Substitutions in a minibinder against a universal stress protein

The target was a universal stress protein from Chitinophagaceae.

Target sequence: MTNILVPTDFTAYSLMMAEQAMKNGNYEKCNIVLFHAFQPPVSPLDMLGAGHRDPSCELMSEPFRQACKQLKDSHGSRINKIIVRCMTGSTRSVFRNFVEANDIDLIYCPEDYYFKPVHDRSVDPQFLFKKCGVPVLKSGVRKTEPVYEQPFMPSFPMAAQ

Starting binder sequence: HDDDDDDEEEEEEKEELVKQIKPRLDEILKEFKNGGFKIEKVEIGKNSIEIEVLPSPNASIEWLISDGELSSQFTIEF

Backbone model:
Amino acid sequence: MTNILVPTDFTAYSLMMAEQAMKNGNYEKCNIVLFHAFQPPVSPLDMLGAGHRDPSCELMSEPFRQACKQLKDSHGSRINKIIVRCMTGSTRSVFRNFVEANDIDLIYCPEDYYFKPVHDRSVDPQFLFKKCGVPVLKSGVRKTEPVYEQPFMPSFPMAAQ
Amino acid sequence: HDDDDDDEEEEEEKEELVKQIKPRLDEILKEFKNGGFKIEKVEIGKNSIEIEVLPSPNASIEWLISDGELSSQFTIEF
Repeated sequence: MTNILVPTDFTAYSLMMAEQAMKNGNYEKCNIVLFHAFQPPVSPLDMLGAGHRDPSCELMSEPFRQACKQLKDSHGSRINKIIVRCMTGSTRSVFRNFVEANDIDLIYCPEDYYFKPVHDRSVDPQFLFKKCGVPVLKSGVRKTEPVYEQPFMPSFPMAAQ
Repeated sequence: HDDDDDDEEEEEEKEELVKQIKPRLDEILKEFKNGGFKIEKVEIGKNSIEIEVLPSPNASIEWLISDGELSSQFTIEF
């Protein structure tokens, strides 16, 4: 099982990257780890009370959640799991431990990757990917389709639409 | 590229952070339990902390110390 890390901005753009990552190799089956990094608070003890109020909860919209589920379901023969993992921490050492702890085999980050700071504390992950202990695949021509959208509610099982 | 001096300095920073957290840890864990979170893992060493709580069946939050820095990760699985 191959664990592929793909940076996410919590939009269809990152899901298109995840699909490209899955298709870019001869993986029999893979897990997709959608990754986002946040700057930690000034006081590290403030992190210990921030359970379900983590910024990732605010960023993970219902359309994005549905798109993750649909991407997995559409590729069930090749995608085992889609996992969103948000790291609060901004150093390469913290990221190397994240990579090891989560059994990341490779990172997919195309040459034309565009970092969009979707939160005040969002961190551009490209700095973290340097010397992280696993390969970073940058190859792949981005399609001109910038948004991975599913038809809204067509997969909804209501016949009386 | 890391020398013994660098490793020793980093280990001292980890020890100091653990010393700051340990006195408050029991109270923090009780707050999570009282809030309905499941405590999945608590591992506290001289130079390390690993705590994992589950806010829901398909989500988890984990705190780790690395290089004298406390970090966390939030996970949701689809």

All structures and outcomes here were computed, not measured, so every statement about binding is a prediction.

According to the prediction, the first step, W63->F + S71->T + S72->H + F74->I, made the binder worse at holding the target. The variant could not be placed reliably. Binder W63 had donated a hydrogen bond to the backbone of target M47, which phenylalanine cannot do, and binder F74 had rested on target S56 and C57. Either change may have mattered.

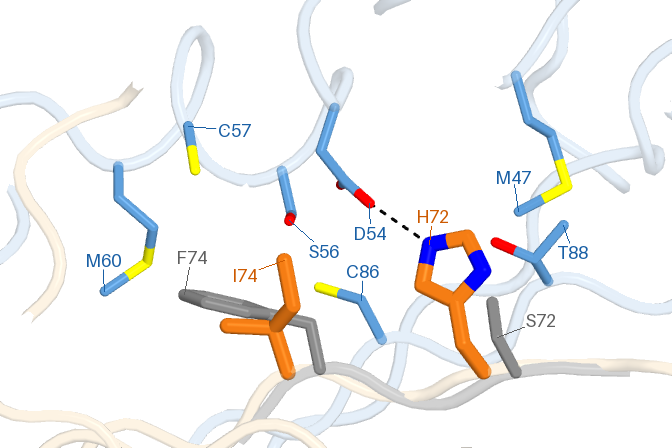
F74->I and S72->H near target S56, C57, C86 and T88, with old side chains gray, new ones orange and target residues blue. Here and below, any dashes link polar atoms that lie close in one sampled model; only those that persist from model to model count as bonds in the text.

With F37->H + F78->V, the binder was predicted to hold the target less firmly, and its pose was uncertain. Binder F37 had made no lasting contact, whereas F78, the terminal residue, had lain against target M60, R65, C68, I82 and V84. Valine was probably too small to cover that surface.

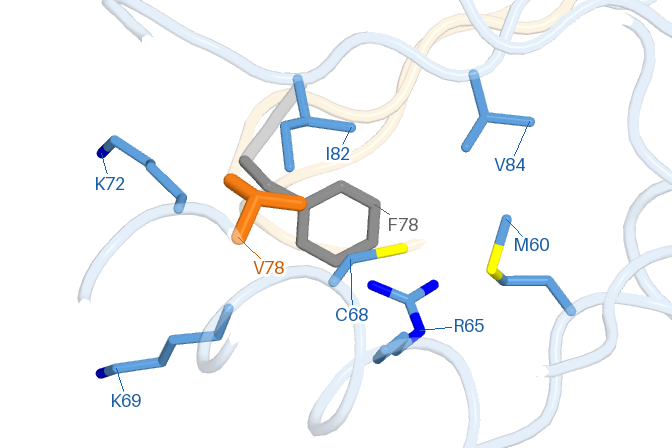
F78->V near target M60, R65, C68, I82 and V84.

The L17->F + L70->M variant was dropped, with weaker predicted binding and no dependable pose. Binder L17, in the first helix, had touched target P44, and L70, in the fourth strand, had met P44, M47 and L48. Both substitutions stayed hydrophobic, suggesting that shape also mattered here.

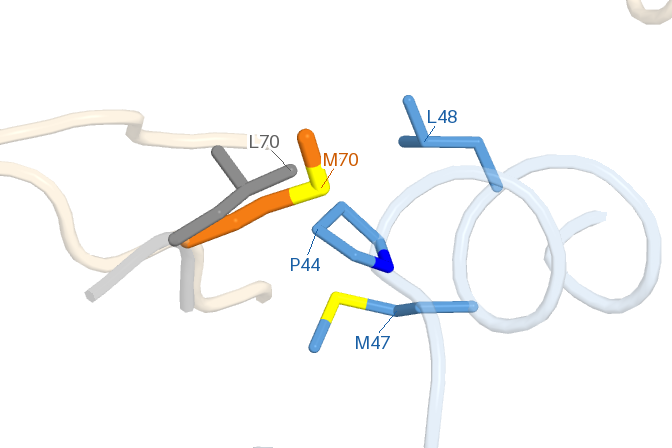
L70->M near target P44, M47 and L48.

The prediction for Q20->I + L70->Y + S71->T was a poorer hold, again without a settled pose. Binder Q20 had only grazed target L45, and S71 had leaned on target V94. Tyrosine may have crowded the leucine's site, though its effect was not isolated.

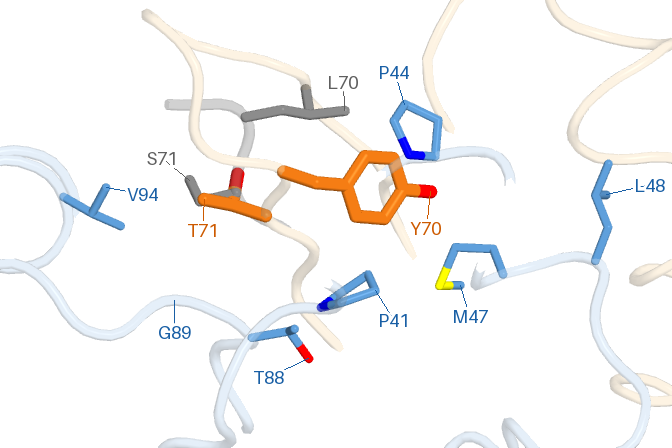
L70->Y and S71->T near target P44, M47, L48 and V94.

With P23->A + I28->F, the binder held the target more firmly in the model and became the running best. Binder I28 had touched target L48; the larger F28 also reached G49, while binder Q20 settled against target L45. Position 23 made no steady contact, but removing a proline may have steadied the first helix, so either substitution could have helped.

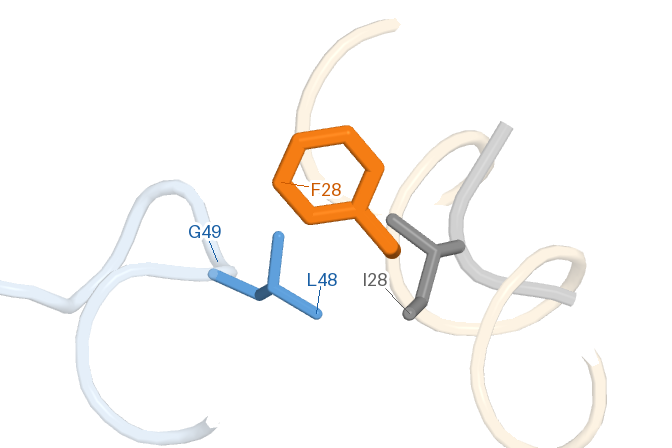
I28->F near target L48 and G49.

The S71->N + Q73->L + F74->S + F78->W variant was rejected, predicted to bind far worse and lacking a reliable pose. Binder Q73 had touched target F98 and hydrogen-bonded to N102, a bond leucine cannot make. Serine also removed the ring at binder position 74, and tryptophan enlarged the one at 78. No single cause could be assigned.

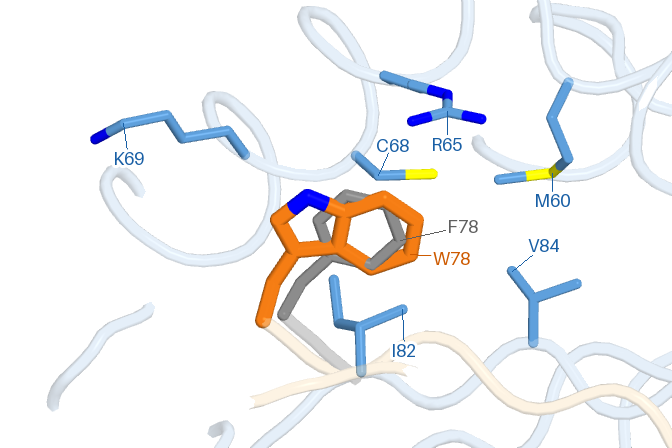
F78->W near target M60, R65, C68 and I82.

According to the prediction, E31->I + F78->E made the binder far worse at holding the target, and its placement became doubtful. Binder E31 had had no steady partner. Replacing F78 exchanged a ring suited to target M60, C68 and I82 for a charge that is costly to bury, the likelier source of the loss.

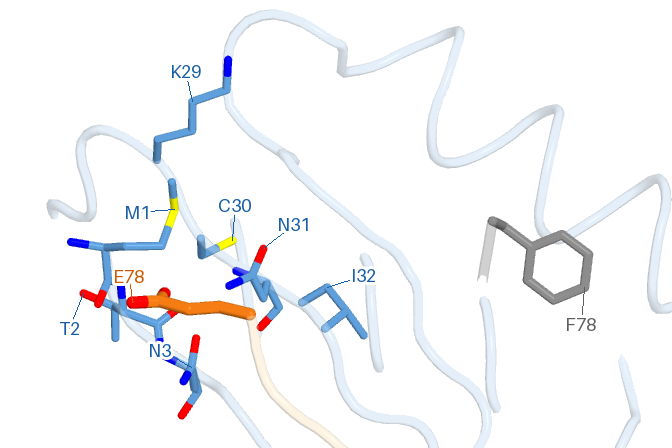
F78->E, with the variant laid onto the earlier design's pose and target M1, T2, N3 and K29 to I32 drawn.

With Q73->N alone, the binder was expected to hold less firmly, and no trustworthy pose emerged. Asparagine keeps the amide but is one carbon shorter. It may have fallen short of target N102 while offering little nonpolar surface to target F98.

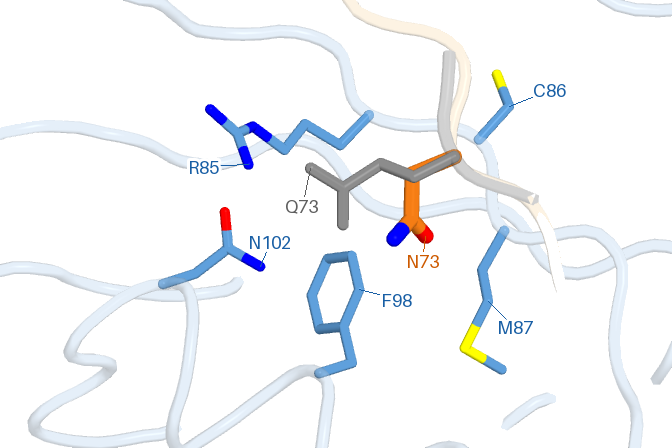
Q73->N near target R85, F98 and N102.

The F32->Q + S66->K + Q73->E variant was kept as the running best, predicted to bind better. Binder E73 retained the contacts with target F98 and N102 and added a salt bridge to R85, a plausible source of the gain. Binder K66 lay against target N97, to which serine had hydrogen-bonded, and binder D67 lost its bond to target S93. Position 32 stayed clear of the target.

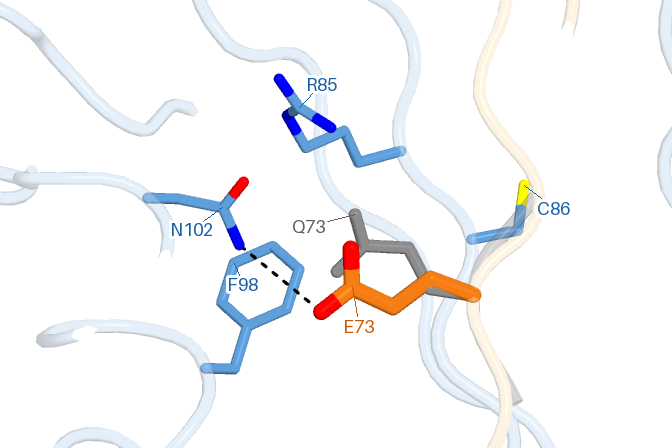
Q73->E near target R85, F98 and N102.

The prediction for E31->R + E69->R + F74->N + E77->A was a far poorer hold, with no clear pose. Binder E31 had been marginal, but E69 had hydrogen-bonded to target T91 and S93, E77 had formed a salt bridge with target K81, and F74 had covered target D54, S56, C57 and M60. Several supports were probably removed at once.

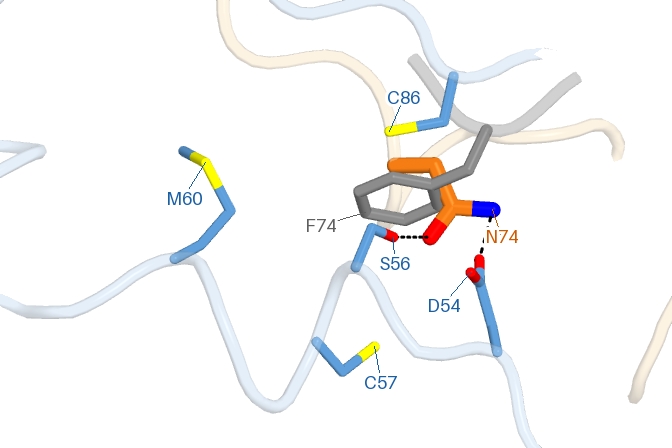
F74->N near target D54, S56, C57 and M60.

With K66->N + E69->I, the modelled binder held the target far less firmly and could not be positioned with confidence. Asparagine shortened the binder side chain resting on target N97. Isoleucine might have suited target V94, but it could not replace the hydrogen bonds from binder E69 to target T91 and S93.

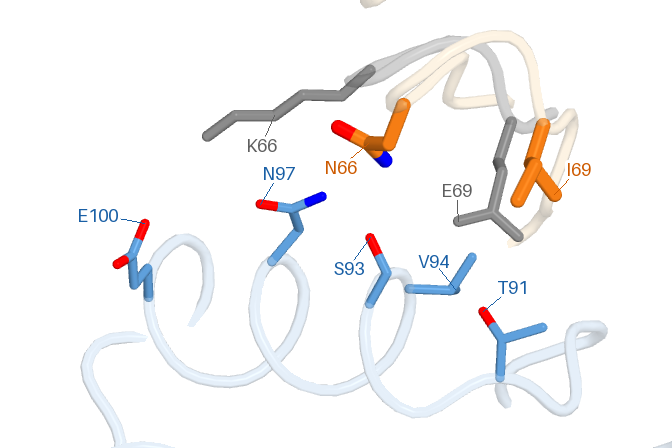
E69->I and K66->N near target T91, S93, V94 and N97.

The F28->L + K66->F + E73->D variant was discarded, with far weaker predicted binding and an unresolved pose. It altered the binder's contacts with target L48 and N97 and shortened the acid that had reached target R85 and N102. The result echoed that of asparagine at 73, although aspartate was not tested alone.

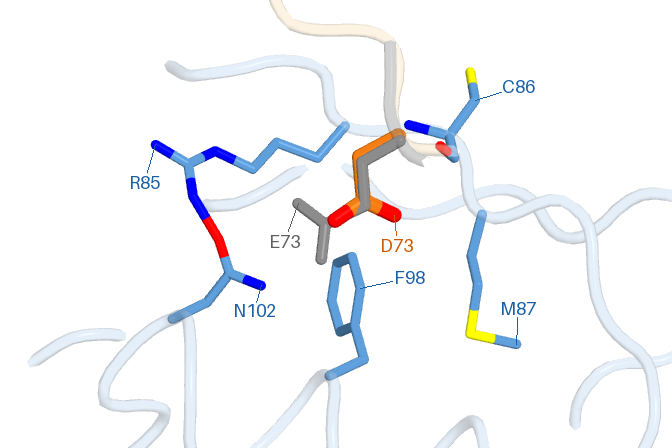
E73->D near target R85, F98 and N102.

According to the prediction, E73->V made the binder better at holding the target, and it became the running best. Valine gave up the salt bridge to target R85 and the hydrogen bond to N102, nestling instead against R85, M87 and F98. Shortness alone therefore did not explain the asparagine result. A compact side chain apparently served if it was nonpolar, and valine's preference for strands may also have helped.

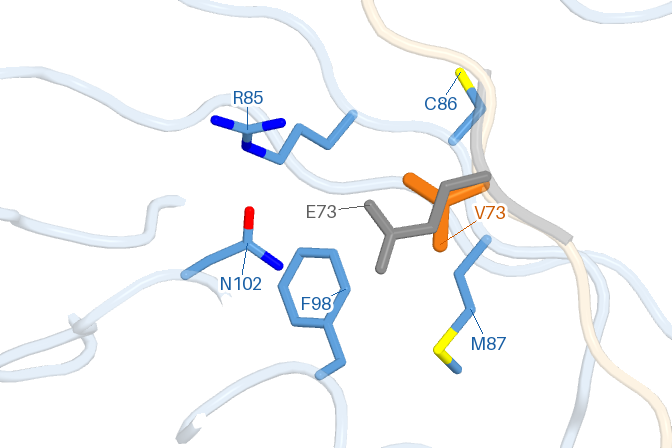
E73->V near target R85, M87, F98 and N102.

With E69->K + T75->P, the binder was predicted to hold far less firmly, and its pose was unreliable. Lysine reversed the charge of the binder residue bonded to target T91. Proline removed the hydroxyl of binder T75, which had hydrogen-bonded to target R85, and may have distorted the strand whose backbone paired with the target.

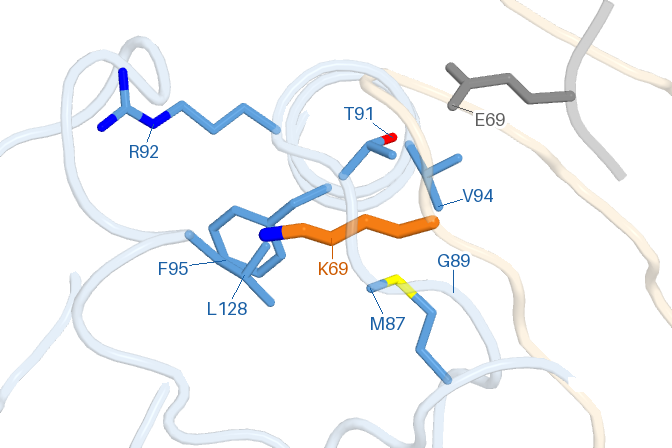
E69->K, with the variant laid onto the earlier design's pose and target T91, R92, V94 and F95 among the residues drawn.

The E13->A + I21->V + I65->V + I76->K variant was carried forward as the running best, predicted to bind better. Binder positions 13 and 65 made no steady contact, and V21 kept target L48 but lost L45. Binder K76 preserved the contact with target M60 and the backbone bond to V84, yet brought a positive charge near R65. Elsewhere, binder R24 and L70 gained contact with target L48, and F78 with M60, while W63 lost its packing against M47. These mixed shifts did not clearly explain the gain.

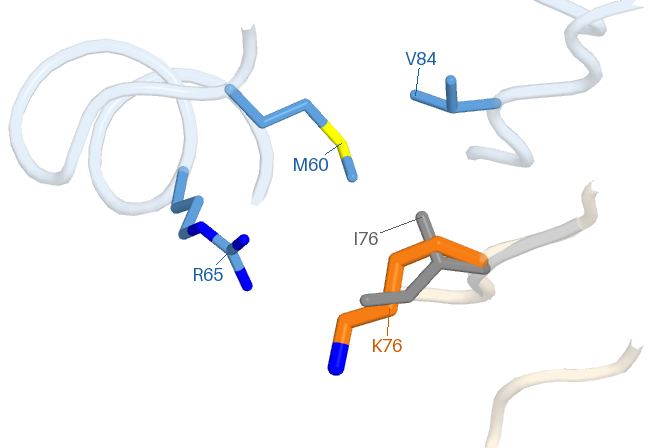
I76->K near target M60, R65 and V84.

In the prediction, E31->F + P55->S left the binder about as good at holding the target, and the running best stood. Binder E31 had only brushed target L48 and A50; F31 rested on A50. However, binder R24 shifted to target L45, losing its contact and backbone hydrogen bond with L48. Binder position 55 stayed outside the interface.

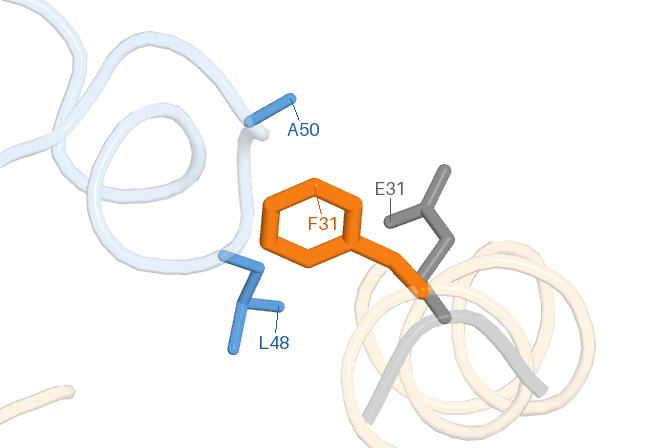
E31->F near target L48 and A50.

With H1->S + E31->F, the modelled binder held about as firmly and was not adopted. Binder position 1 made no steady contact. F31 again met target A50, and binder R24 again let go of target L48, suggesting that the ring traded one contact for another.

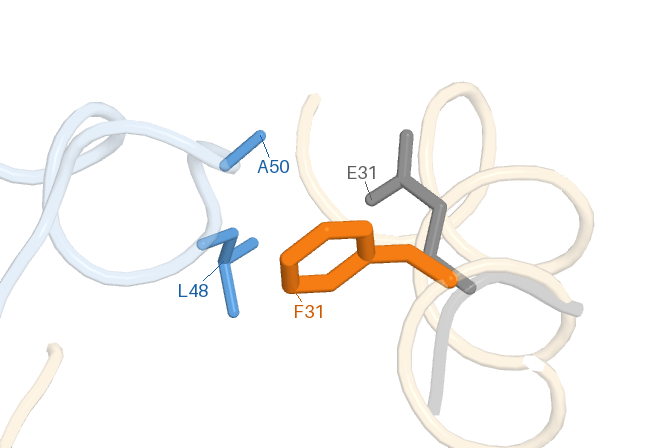
E31->F beside target L48 and A50.

The F28->Y + V73->Q + F74->R + K76->I variant was dropped, predicted to bind far worse. Binder Y28 still touched target L48, I76 removed the like charge near target R65, and binder R24 gained a bond to the backbone of target L45. Binder Q73 recovered the bond to target N102 but lost R85 and M87. Binder R74 formed a salt bridge with target D54 but left S56, C57 and M60. The new polar bonds seemingly did not repay the lost packing.

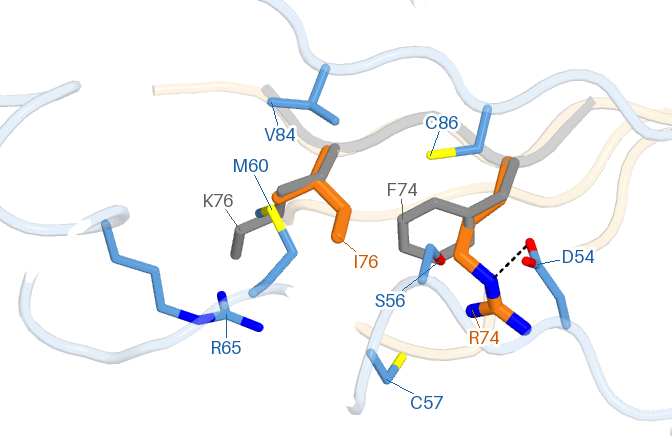
F74->R and K76->I near target D54, S56, C57, M60 and R65.

The best design overall carried E13->A + I21->V + P23->A + I28->F + F32->Q + I65->V + S66->K + Q73->V + I76->K. It was predicted to bind far better than the starting binder, with a confidently modelled interface.

Final binder sequence: HDDDDDDEEEEEAKEELVKQVKARLDEFLKEQKNGGFKIEKVEIGKNSIEIEVLPSPNASIEWLVKDGELSSVFTKEF

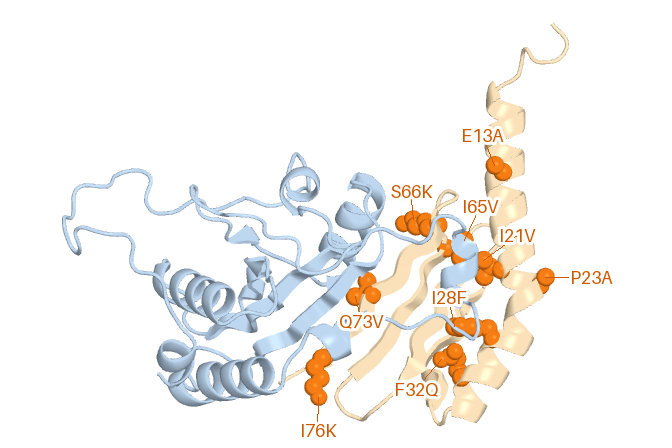
The whole final complex, with the target pale blue, the binder pale orange and the side chains that differ from the start as orange spheres.

The predictions favored an intact binder strand, with the backbones of residues 72, 74, 76 and 78 bonded to target T88, C86, V84 and I82. Along it, they favored valine at 73 against target R85, M87 and F98, phenylalanine at 74 over S56, C57 and M60, and phenylalanine at 78 among M60, R65, C68 and V84. Binder L70, with V21, R24, F28 and W63, surrounded target L48, where mainly nonpolar contact was preferred. Binder E69, T75 and E77 supplied polar partners for target T91, R85 and K81.

The predictions argued against a short polar residue at binder position 73 and against proline in the pairing strand. Every variant that replaced binder E69, L70, F74 or F78 also fared worse, although these substitutions always came with others, so their individual costs remained inferences.